# Mutating an antibody Fv against YgiN

The target is the quinol monooxygenase YgiN from Pseudomonadota.

Target sequence: MILVTGSILARADCFDEVLRSCIEHVERSRQEPGCISHDVHVDCQNPMRLFFFEQWADEAALRTHFAVEGSKAFVKSLKGRIVETSGTKIYRTEEIAR

Starting Fv, numbered sequentially along each chain: VH: QVHLVQSGAEVKEPGSSVTVSCKASGGFFFMLGFSWVRQAPGQGLEWMGGIVPFLGFGTSAQRFQGRVTFTADESTTTVYMDLSSLRSDDTAVYYCARDYGDGIPFLARGEPSQEDSWGQGTLVTVSS VL: EIVMTQSPATLSLSSGERATLSCRASRSVGKELAWYQQKPGQAPRLLIYDASKRATGFSARFAGSGSGTEFTLTISSLQSEDSAIYYCQQRGRDSSQTFGQGTKVEIK

All structures here are computed models, and all binding outcomes are predictions drawn from them rather than measurements.

## 1. VH M31H

The mutation replaces a CDR-H1 methionine with histidine. The starting Fv has no reliable placement on the target, so the methionine's contacts are unknown.

Predicted affinity after VH M31H is reduced. The mutant cannot be placed reliably either, leaving the loss unexplained, and it is dropped.

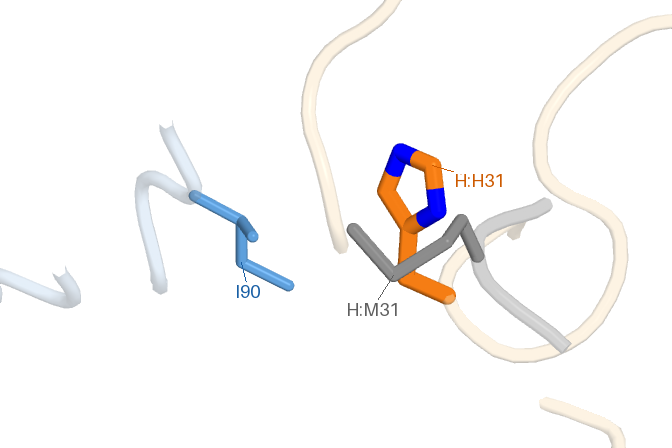
VH M31H near target I90, with the parent laid onto the mutant's pose (old side chain gray, new one orange, target residues blue). These views use one predicted model apiece and draw its polar contacts as dashes; a bond that most other predictions lack is treated as absent in the text.

## 2. VH P105F

A CDR-H3 proline, its contacts also unknown, becomes phenylalanine.

VH P105F is likely a wash. The pose remains uncertain, and the parent sequence stays.

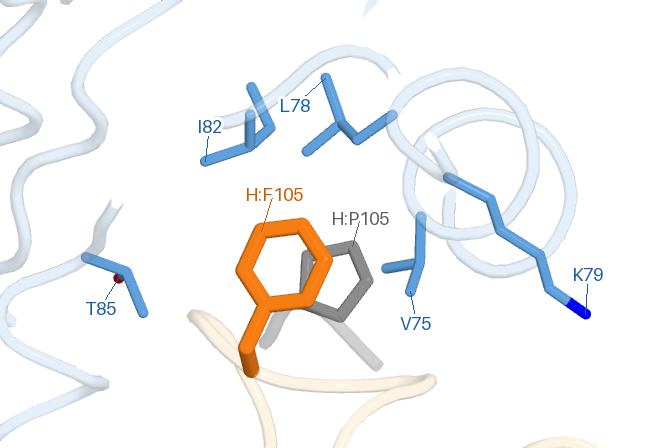
VH P105F with target V75, L78, K79, I82 and T85.

## 3. VH L55Y

Tyrosine replaces a CDR-H2 leucine with no assignable partners.

Following VH L55Y, predicted binding is essentially unaltered. The larger ring does not settle the pose and is not kept.

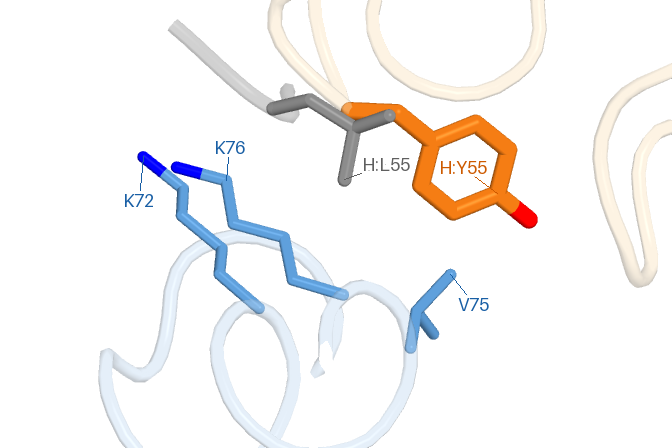
VH L55Y with target K72, V75 and K76.

## 4. VH F28H + F30E + F106L

Two CDR-H1 phenylalanines become histidine and glutamate, and one in CDR-H3 becomes leucine. None has known contacts.

Computed affinity after these mutations is lower, and they are discarded. Losing hydrophobic surface may be the cost, but there is no dependable pose to confirm it.

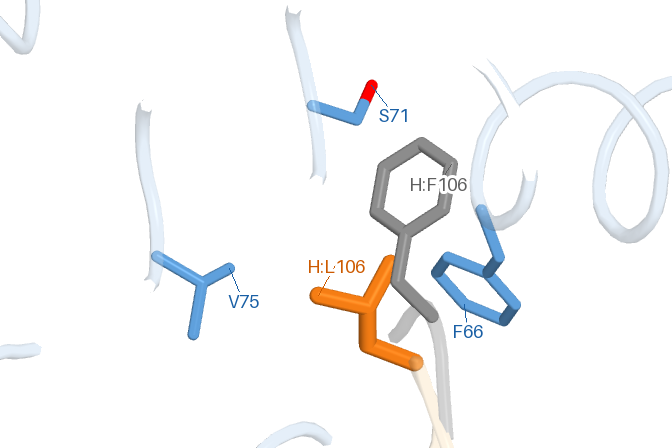
VH F106L with target F66, S71 and V75, the parent laid onto the mutant's pose.

## 5. VH M31L + F54N + A108V

CDR-H1 receives a leucine, CDR-H2 an asparagine and CDR-H3 a valine. The old residues' partners are again unknown.

The trio is likely an improvement, and the Fv now takes a well-defined pose. VH L31 rests against target F66 and T88, VH V108 meets target I82 and T85, and VH N54 grazes target F66 and K72. The branched side chains plausibly anchor two loops on largely nonpolar surface, though no mutation can be credited alone. This mutant becomes the parent sequence.

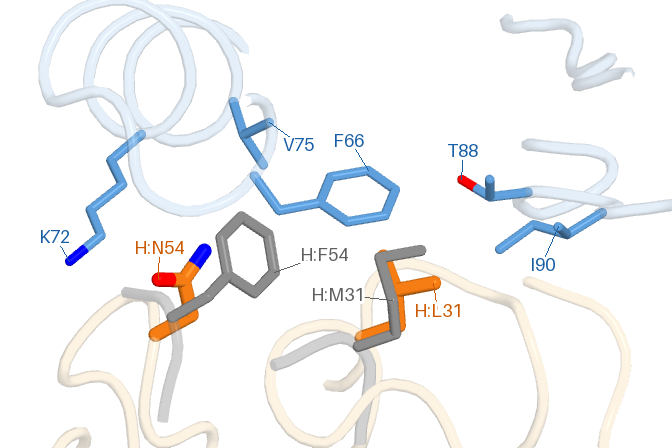
VH M31L + F54N with target F66, K72, V75, T88 and I90.

## 6. VH P105H

Histidine replaces the CDR-H3 proline, which makes no consistent target contact.

Following VH P105H, modelled binding is about the same. The histidine lies against target T85, and VH D102 gains a hydrogen bond to the backbone of target T88. Shedding water from these polar groups may offset the new contacts. The parent sequence stands.

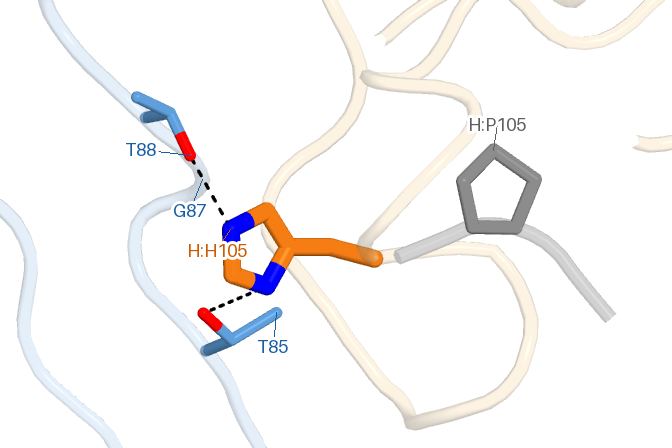
VH P105H with target T85, G87 and T88, the parent laid onto the mutant's pose.

## 7. VH G103I

A CDR-H3 glycine that brushes target G87 becomes isoleucine.

Predicted affinity after VH G103I is reduced, and the pose becomes uncertain. In this sequence context, the loop may struggle to accommodate a bulky, less flexible residue. The parent sequence is retained.

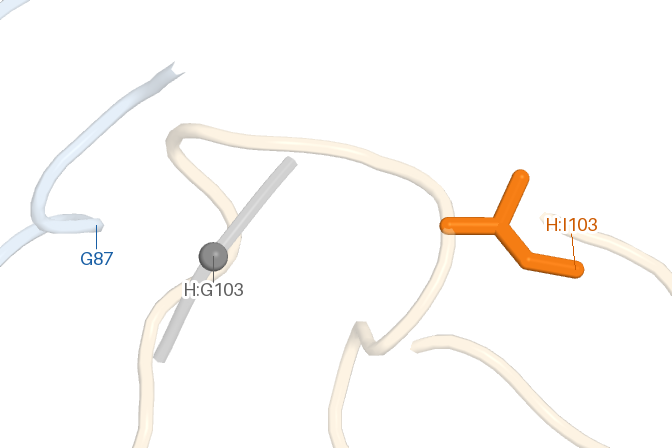
VH G103I near target G87, the mutant laid onto the parent's pose.

## 8. VH N54M

Methionine replaces the CDR-H2 asparagine that grazes target F66 and K72.

VH N54M likely makes little difference. The methionine lies along target S71, K72 and V75, and VH F106 also reaches target V75. The contacts do not explain why no gain follows, and the mutant is set aside.

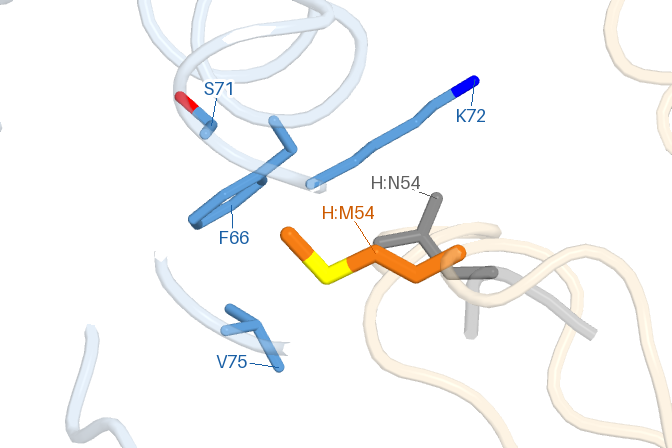
VH N54M with target F66, S71, K72 and V75.

## 9. VH F57E + G103I + P105H

VH F57, in CDR-H2, leans on target K76 and K79. In CDR-H3, VH G103 brushes target G87, while VH P105 has no stable partner.

Following these mutations, predicted binding is enhanced, and all three are carried forward. VH E57 forms a salt bridge with target K79, VH I103 meets target V75, and VH H105 makes no lasting contact. Glutamate suits a lysine-rich surface, and neither CDR-H3 mutation helps alone, which points toward VH F57E. It is not tested alone, however, and the three may cooperate.

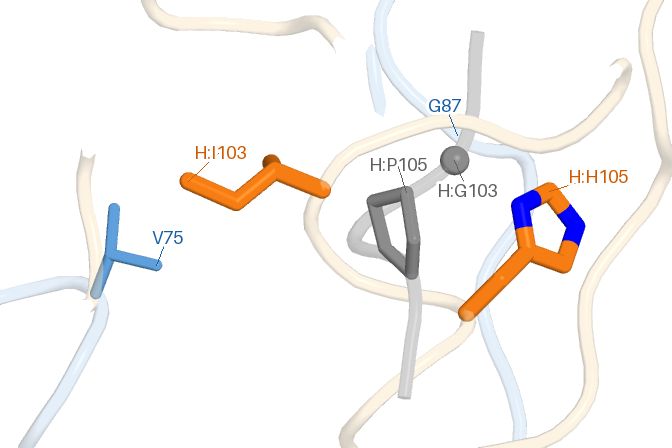
VH G103I + P105H with target V75 and G87.

## 10. VH F30L

Leucine replaces a CDR-H1 phenylalanine that sits against target F66 and A67.

Computed affinity after VH F30L is improved. Leucine keeps both partners, so the gain probably reflects a better fit of the smaller side chain against this helix. It joins the parent sequence.

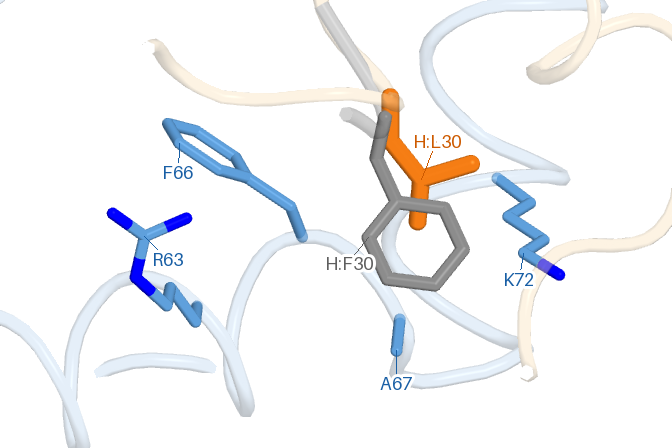
VH F30L with target R63, F66, A67 and K72.

## 11. VH L31Y + N54E + V108T

VH L31 contacts target F66 and T88, VH N54 skims target F66, K72 and V75, and VH V108 rests on target I82.

This combination is likely a large setback and is rejected. The Fv no longer has a reliable pose. Tyrosine may crowd its site, while glutamate and threonine bring polar groups toward nonpolar surface, but their effects cannot be separated.

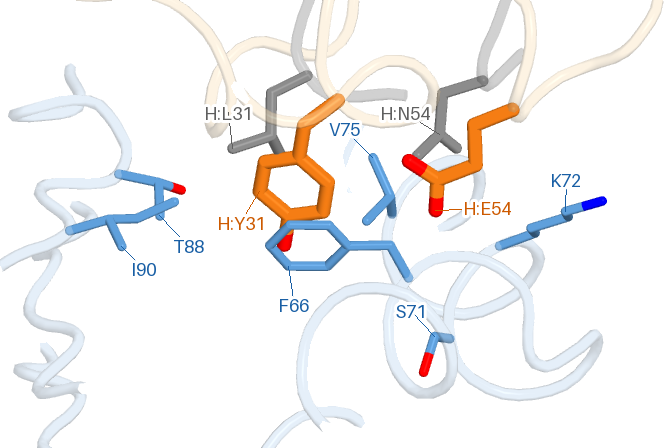
VH L31Y + N54E with target F66, S71, K72, V75, T88 and I90.

## 12. VH N54M

The methionine mutation returns in a parent sequence that now carries VH L30, E57, I103 and H105. The asparagine lightly touches target F66, K72 and V75.

Following VH N54M, modelled binding is enhanced, and the mutation is kept. Methionine settles against target F66, S71, K72 and V75, where its flexible, nonpolar chain probably fits better. Since it is neutral in mutant 8, its value appears to depend on the surrounding residues, which here may let it reach target F66.

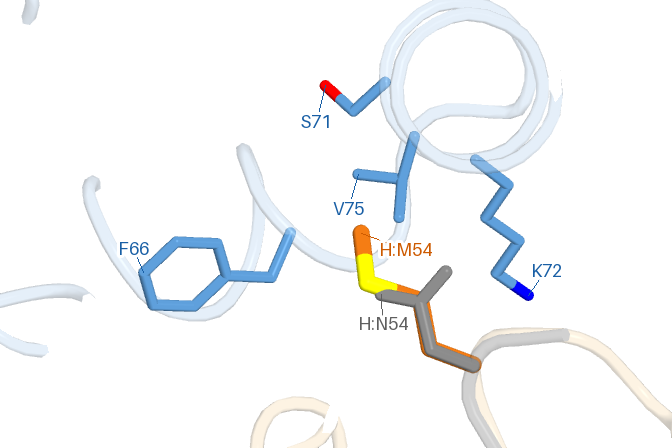
VH N54M beside target F66, S71, K72 and V75.

## 13. VH L31Y + I104N + E111L

VH L31 sits against target F66 and T88. In CDR-H3, VH I104 contacts target T85, and VH E111 grazes target T85 and S86.

Predicted affinity after these mutations is sharply reduced, so the parent sequence stays. VH Y31 and N104 keep their predecessors' partners, and VH L111 skims target T85. VH I103 presses closer to target V75, and VH F106 replaces VH L107 against target K79.

These shifts hardly explain so large a loss. VH L31Y, shared with mutant 11, is a suspect, as is the polar asparagine, but neither is isolated.

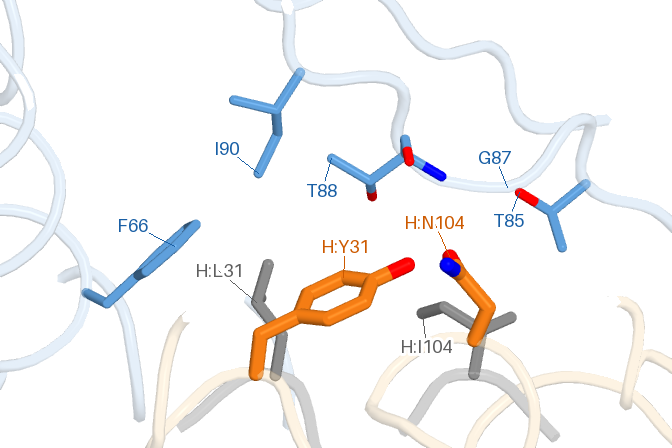
VH L31Y + I104N with target F66, T85, G87, T88 and I90.

## 14. VH I103L + I104E + L107F

Within CDR-H3, VH I103 now only brushes target V75, VH I104 contacts target T85, and VH L107 lies against target K79.

The set is likely a wash and is not adopted. VH L103 meets target V83 and E84, and VH E104 hydrogen-bonds to the backbone of target G80. VH F106 and F107 reach target V75, while VH V108 loses target I82. The loop seems to trade one set of contacts for another of similar worth.

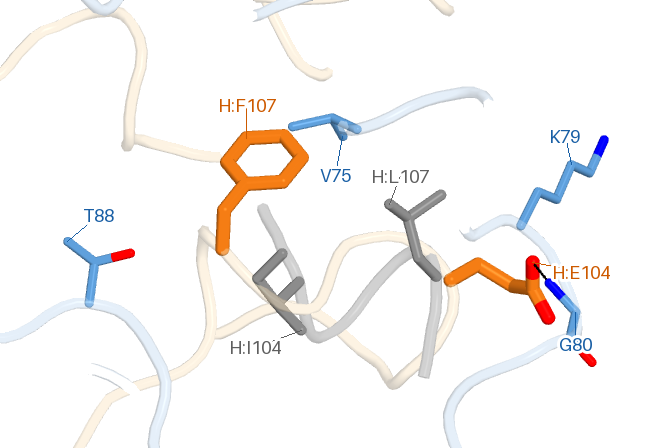
VH I104E + L107F with target V75, K79, G80 and T88, the parent laid onto the mutant's pose.

## 15. VH I104L + VH E115F + VL R91Y

VH I104 rests on target T85. Neither VH E115 in CDR-H3 nor VL R91 in CDR-L3 consistently touches the target.

Following these mutations, predicted binding is enhanced, and all three are kept. VH L104 reaches target I8, T85 and G87. VH D102, I103 and H105 gain packing against target G87, V75 and T85, respectively. Meanwhile VH M54 loses target F66 and S71, and VH L55 loses target V75.

Leucine's different branching may seat CDR-H3 better. The two new aromatic residues make no steady target contact but could help indirectly.

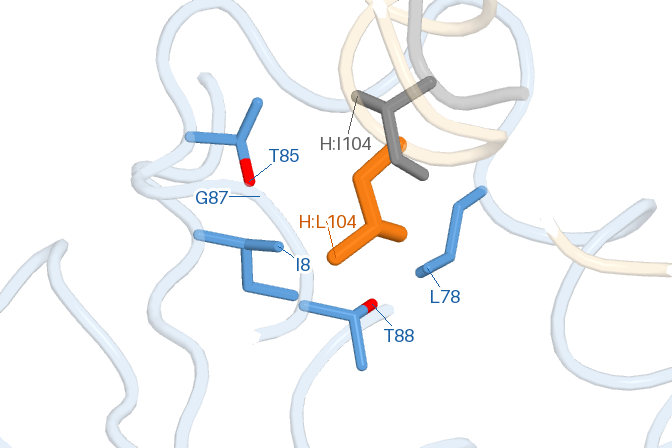
VH I104L with target I8, L78, T85, G87 and T88.

## What YgiN wants from a binder

Mutant 15 is the best design overall, with a confidently modelled interface and far better predicted binding than the start. It carries VH F30L + M31L + F54M + F57E + G103I + I104L + P105H + A108V + E115F, together with VL R91Y.

Final sequence: VH: QVHLVQSGAEVKEPGSSVTVSCKASGGFFLLLGFSWVRQAPGQGLEWMGGIVPMLGEGTSAQRFQGRVTFTADESTTTVYMDLSSLRSDDTAVYYCARDYGDILHFLVRGEPSQFDSWGQGTLVTVSS VL: EIVMTQSPATLSLSSGERATLSCRASRSVGKELAWYQQKPGQAPRLLIYDASKRATGFSARFAGSGSGTEFTLTISSLQSEDSAIYYCQQYGRDSSQTFGQGTKVEIK

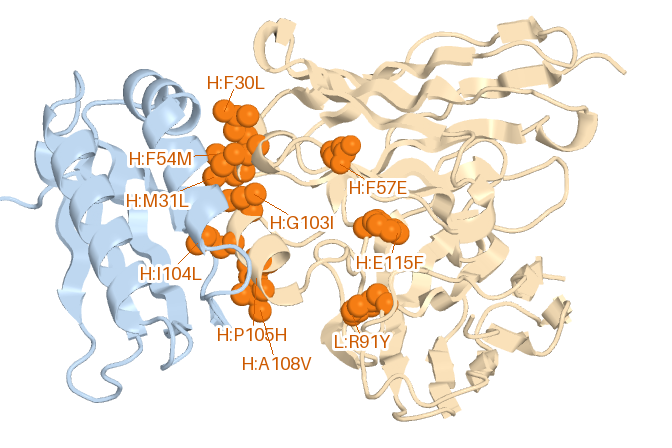
The final complex, with the target pale blue, the binder pale orange and side chains that differ from the start as orange spheres.

The predictions favor a mostly hydrophobic interface carried by VH. In CDR-H1, aromatic VH F28 covers target E59, L62, R63, F66 and I90, with VH L30 and L31 also gathered around target F66. In CDR-H2, flexible VH M54 lies on target K72 and V75. CDR-H3 does best with branched aliphatic side chains: VH I103 and L107 engage the target helix bearing V75, while VH L104 and V108 cover the strand surface around target T85.

Polar contacts complete the site. The VH G27 backbone hydrogen-bonds to target R63, VH D102 hydrogen-bonds to the target T88 backbone, and framework VH E74 forms a salt bridge with target K72. The earlier bridge from VH E57 is not among the final contacts.

The predictions disfavor histidine at VH 31, combinations containing tyrosine there, and combinations that make VH 28, 30 or 108 polar, although individual blame within those sets is uncertain. They also argue against choosing a mutation merely because it adds contacts, or ruling one out after testing it in a single background.